Mutating a nanobody against Clostridium Cas2

The starting design is a 120-residue nanobody that sits against the CRISPR-associated protein Cas2 from Clostridium, mainly through its CDR3 loop. All structures and binding effects here come from computation, and none is a laboratory measurement.

Target sequence: MNVYLITYHLDHHQHDENDNLSRKIKSLGSWGHVMPSAWIVTTSMTSEEIKSSIETVIEANTLFFISKITPDHAGFLHKGALPWISECVNKDSESSDS

Starting nanobody: EVQLAESGGGLVEPGGSLRLSCAASGRTSGISDLGWGRQAPGKQRELVATIDNDGSTDYVDSVKGRFTISRDNAKNTVYLQMNSLKPEDTAVYYCNAFLRLGGNVSIGSWGQGTQVTVSS

Predicted starting complex, target first:
């Protein structure tokens, strides 16, 4: 499984595109909608596969970016978001030394 | 984190029935909705049925009248009763949990999946 940040820019008049894009992102795997135009997704897909999938539901000129998330990340988000991102990237559950 | 464990998949003839189960464990207190999705070979995962805390259900048109979702809150378990199965229902079925974290942040978690094969 890989963890990706997906971010994009949609103008306020692109409501249908936003709805379609949100549904598409949710279909890719476990997800966190962490900012209005930013999602974290856990999936076995590659970034190229995600790009192709997103392109089926957006206009040709829509800006978006997909990047793999590593343990080296930081931010300021609402409570629970960063711990959840860390759980997705770092599987500390396997390290519960008994 | 929420852990989801699906069971009940298998091979069944067209017109047959299966009952899927999904037990939720771990951080379950934030779950607002439970559901089922499926992914057929070569297709995108699609949400099939959902049930909220109030017991309200929603289904995609292709399964209405054939599939029934239910939940047991005491066991944190969601069920999908699948009747009148068709070959087109062949897919890996995934359990889904939706959590709200505040500040418009939300999380959707999927399980590992259970295979359902409908074949004559």

Numbering runs sequentially along each chain, without an antibody scheme. Binder S106 and G108 pair with a target strand through backbone hydrogen bonds to H33 and W31, respectively. Binder F98 rests against target W31, V105 against target V34 and H78, and I107 against target W84. From the framework, Q44 and W110 add hydrogen bonds. Each mutant is compared with its parent, the best design so far.

1. Problem: How is the CDR3 mutant N104->G predicted to fare against the target? Solution: Better, and it becomes the parent. Asparagine and glycine both merely graze target H33, so the contacts do not explain the gain.

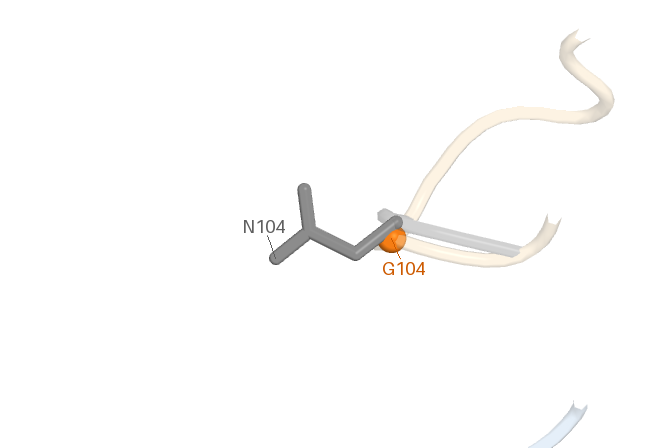
N104->G, with no target residue near enough to draw; close-ups show old side chains in gray, new ones in orange and target residues in blue. In every panel, a dashed line is a polar contact in that particular model; a bond that most other predictions lack is treated as absent in the text.

2. Problem: Does V105->I in CDR3 raise, lower or preserve predicted binding? Solution: It lowers it. Valine nestles against target V34 and H78, whereas the mutant cannot be placed reliably. Isoleucine's longer branched shape may fit poorly here.

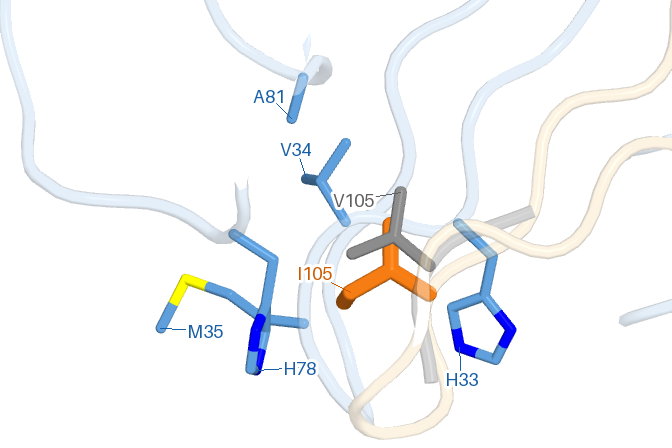
V105->I beside target V34, H78 and A81.

3. Problem: Is G108->I in CDR3 enhancing, neutral or detrimental for computed affinity? Solution: Strongly detrimental. Glycine pairs with the backbone of target W31, and isoleucine leaves no dependable binding geometry. Such close pairing may leave no room for a side chain.

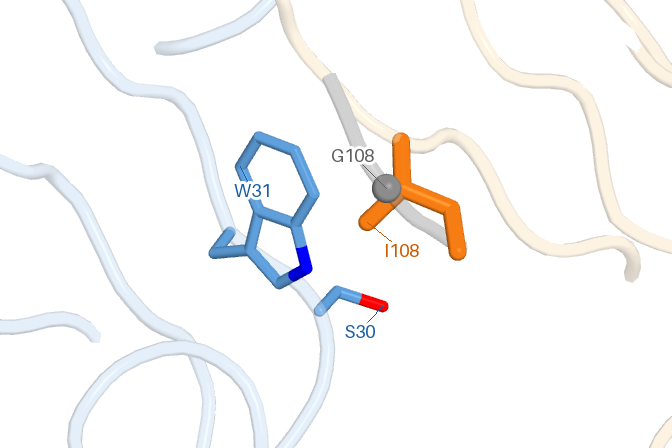
G108->I beside target S30 and W31.

4. Problem: How does F98->Y + S106->R, both in CDR3, fare in the prediction? Solution: Far worse. Both original residues lean on target W31, and S106 also pairs with target H33. The mutant's placement is uncertain. Bulky arginine might disturb the pairing, but the two effects cannot be separated.

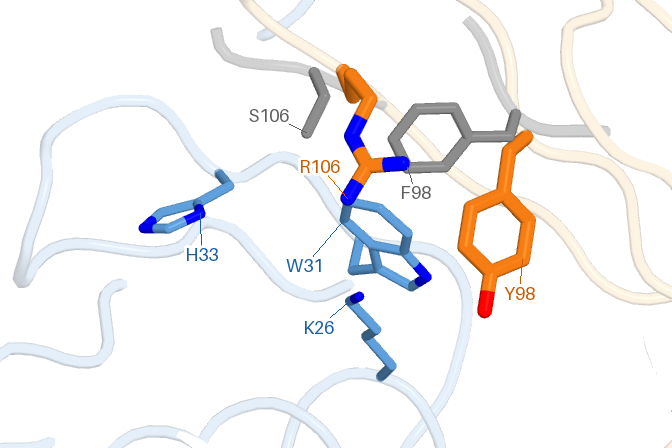
F98->Y + S106->R beside target K26, W31 and H33.

5. Problem: What does S109->Y in CDR3 do to predicted binding? Solution: It raises it, and the mutation is kept. Serine only brushes target S30, while tyrosine hydrogen-bonds to target W84. Its longer reach probably brings the hydroxyl to a partner unavailable to serine.

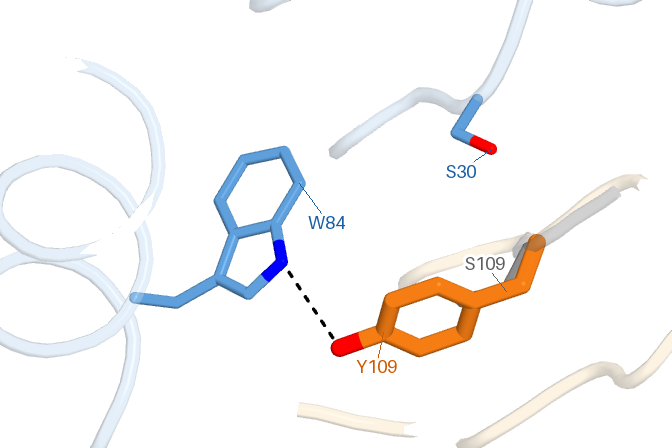
S109->Y beside target S30 and W84.

6. Problem: How would you classify the effect of G108->R on modelled affinity? Solution: Strongly detrimental. Glycine's pairing with target W31 gives way to an unresolved arrangement. Flexible, charged arginine does as poorly as hydrophobic isoleucine, suggesting a limit on space or backbone shape.

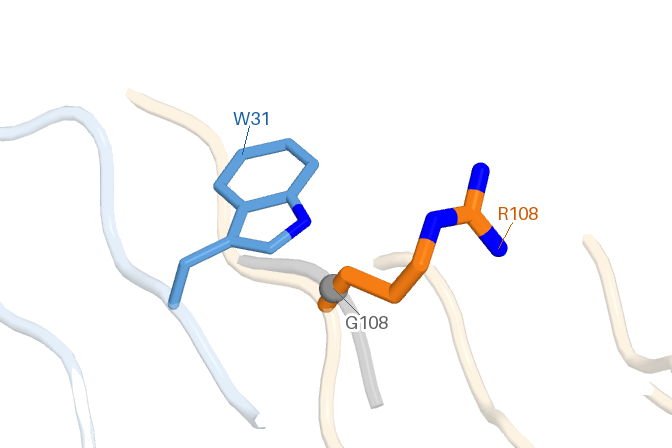
G108->R beside target W31.

7. Problem: How is G102->A + G108->S in CDR3 expected to fare? Solution: Far worse. The parent's glycines make backbone hydrogen bonds to target H78 and W31, respectively, and the mutant has no convincing fit. Either small addition could be responsible.

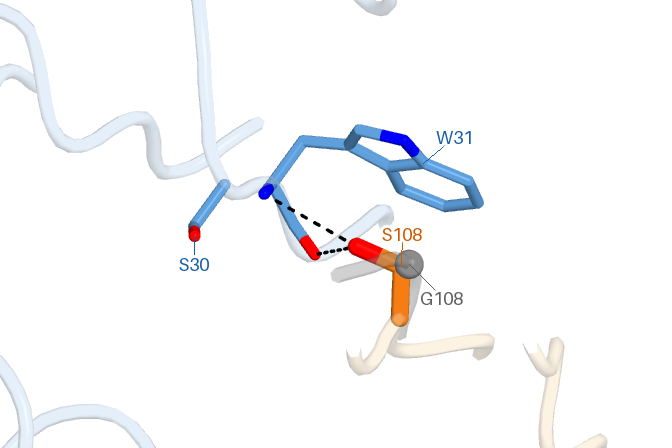
G108->S beside target S30 and W31.

8. Problem: Does R27->K + G108->R raise, lower or preserve computed binding? Solution: It lowers it sharply. In the parent, R27 of CDR1 forms a salt bridge with target E87, but the mutant's contacts are uncertain. Lysine keeps the charge, and G108->R alone already causes a large loss, making it the likelier cause.

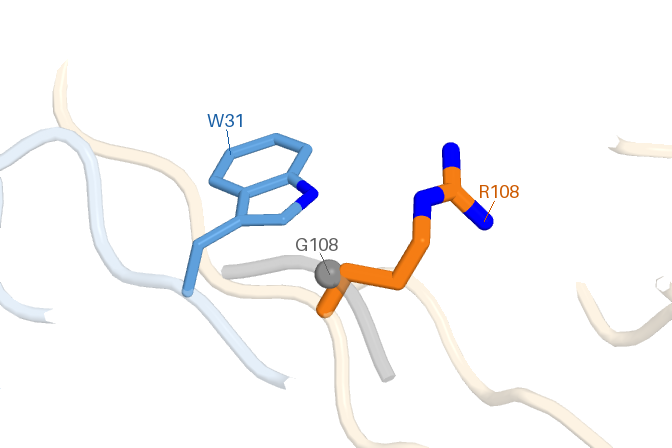
G108->R next to target W31.

9. Problem: Is L101->T in CDR3 enhancing, neutral or detrimental for predicted affinity? Solution: Detrimental. Both residues touch target G80, but threonine trades a backbone hydrogen bond to target H78 for a bond to the backbone of target K79. Binder G102 also loses its bond to H78, while binder V105 gains contact with target A81. The H78 bonds seem worth more than their replacements.

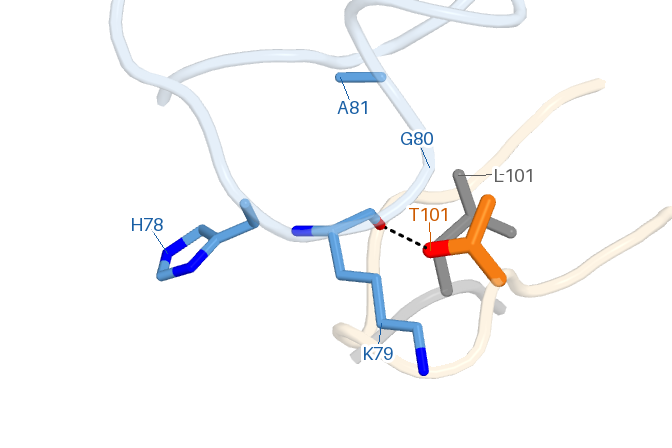
L101->T beside target H78, K79, G80 and A81.

10. Problem: How does I107->V in CDR3 compare with the parent in the prediction? Solution: It fares about equally and is not kept. Valine still meets target W84 and adds target G32, while binder L101 loses contact with target G80. A slightly smaller hydrophobic residue appears sufficient.

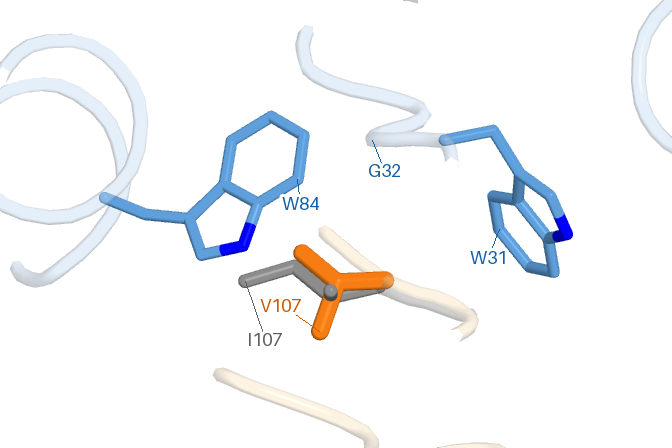
I107->V beside target W31, G32 and W84.

11. Problem: What does D54->G in CDR2 do to modelled binding? Solution: It roughly preserves it, and the parent stays. Neither residue touches the target consistently, which probably explains why removing the charge matters little.

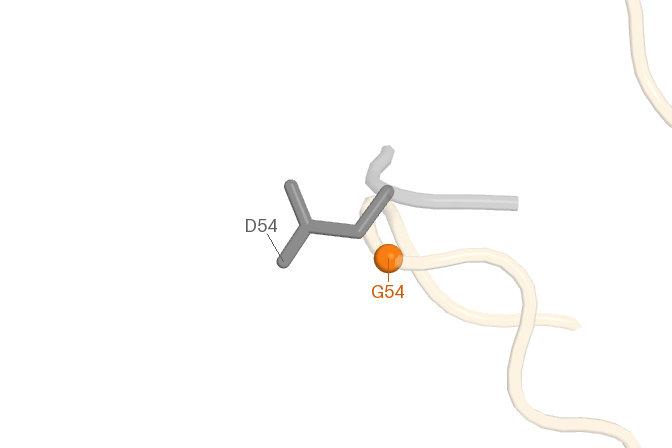
D54->G, with no target residue near enough to draw.

12. Problem: How would you classify the effect of N53->R in CDR2 on predicted affinity? Solution: Neutral, and it is not kept. Like asparagine, arginine finds no lasting partner on the target, despite its length and charge.

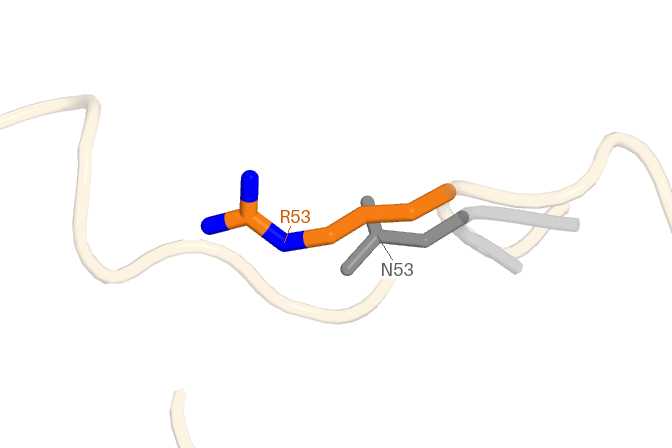
N53->R, with no target residue close enough to show.

13. Problem: How is R27->S in CDR1 predicted to fare? Solution: About equally, so arginine stays. The salt bridge to target E87 disappears and serine forms nothing steady in its place, suggesting that the bridge contributes little.

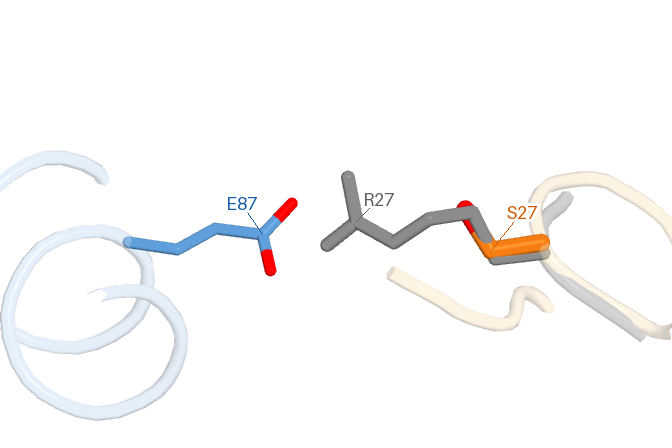
R27->S beside target E87.

14. Problem: Does G108->S alone raise, lower or preserve expected binding? Solution: It lowers it sharply. Where glycine pairs with target W31, even little serine leaves the nanobody without a reliable placement. The site apparently needs glycine's minimal size or backbone freedom.

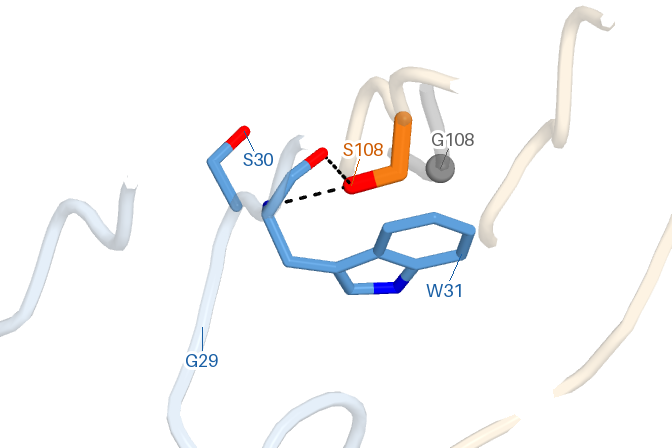
G108->S beside target G29, S30 and W31.

15. Problem: Is F98->Y + V105->F in CDR3 enhancing, neutral or detrimental for computed affinity? Solution: Enhancing, and both mutations enter the parent. Y98 keeps the contact with target W31. F105 retains target V34 and H78 and also reaches G80, A81 and W84, although binder L101 loses its contact with G80. The broad ring plausibly drives the gain, but neither mutation is tested alone.

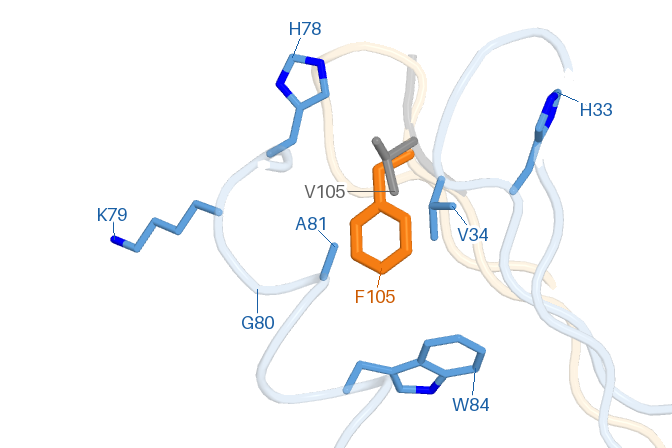
V105->F among target V34, H78, G80, A81 and W84.

16. Problem: How does I107->T fare in the prediction? Solution: Far worse. Threonine still touches target W84, but binder framework residue R45 loses contact with target S27. Since similarly sized valine is tolerated in an earlier parent, a polar hydroxyl at this hydrophobic contact is the likely problem.

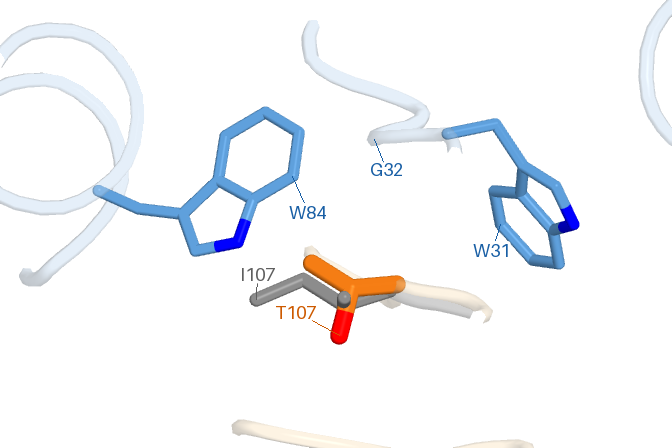
I107->T beside target W31, G32 and W84.

17. Problem: What does I107->F do to predicted binding? Solution: It lowers it sharply. Isoleucine lies against target W84, whereas the mutant cannot be positioned with confidence. Phenylalanine is also hydrophobic, but its ring is probably too large for the space.

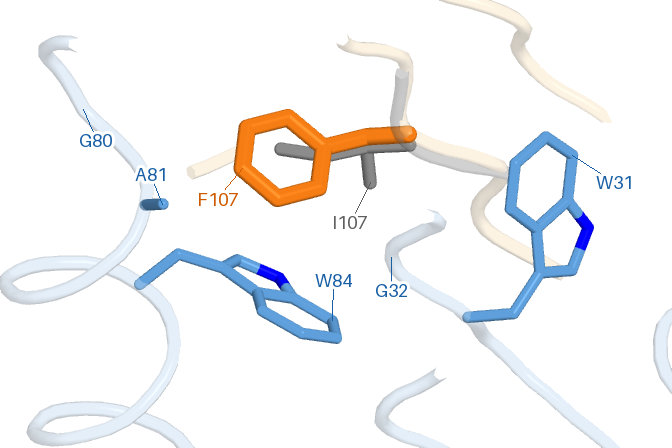
I107->F among target W31, G32, A81 and W84.

18. Problem: How would you classify the effect of F105->L on modelled affinity? Solution: Strongly detrimental. Leucine keeps target V34 and H78 but exchanges G80, A81 and W84 for H33 and M35. Added contact between binder Y109 and target W84 does not compensate. This suggests that the ring matters because it spans from the target's strand to its helix.

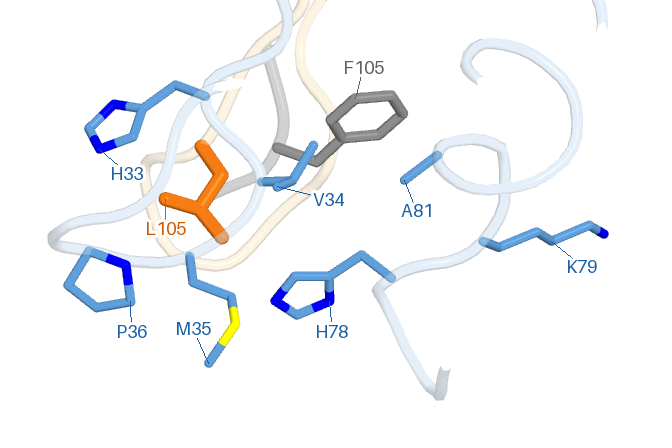
F105->L among target H33, V34, M35, H78 and A81.

The best design overall is mutant 15, which carries F98->Y + N104->G + V105->F + S109->Y. It is predicted to bind far better than the start, with moderate confidence in its modelled interface.

Final nanobody: EVQLAESGGGLVEPGGSLRLSCAASGRTSGISDLGWGRQAPGKQRELVATIDNDGSTDYVDSVKGRFTISRDNAKNTVYLQMNSLKPEDTAVYYCNAYLRLGGGFSIGYWGQGTQVTVSS

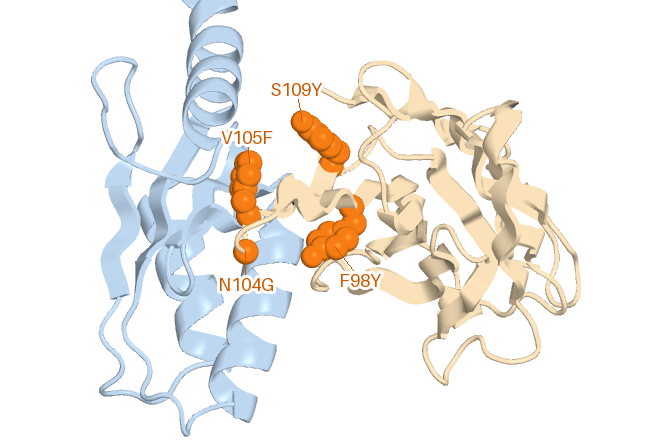
The final complex, with the target in pale blue, the binder in pale orange and side chains that differ from the start as orange spheres.

What does this target want from a binder? The predictions favor a CDR3 that pairs with target H33 and W31 through the backbone of binder positions 106 and 108, with glycine at 108. Around that pairing, they favor phenylalanine at 105 to span target V34, H78 and W84, and a compact hydrophobic isoleucine or valine at 107 against W84. Tyrosine at 109 adds a hydrogen bond to the same tryptophan, and an aromatic ring at 98 rests on target W31. Glycine is preferred to asparagine at 104 for unclear reasons. Binder framework residues Q44, R45 and W110 add support, though their importance is untested.

The predictions disfavor a side chain at binder position 108, a polar or bulky residue at 107, isoleucine or leucine at 105, and threonine at 101, where the loop loses hydrogen bonds to target H78. The single mutations at binder positions 27, 53 and 54 make little predicted difference.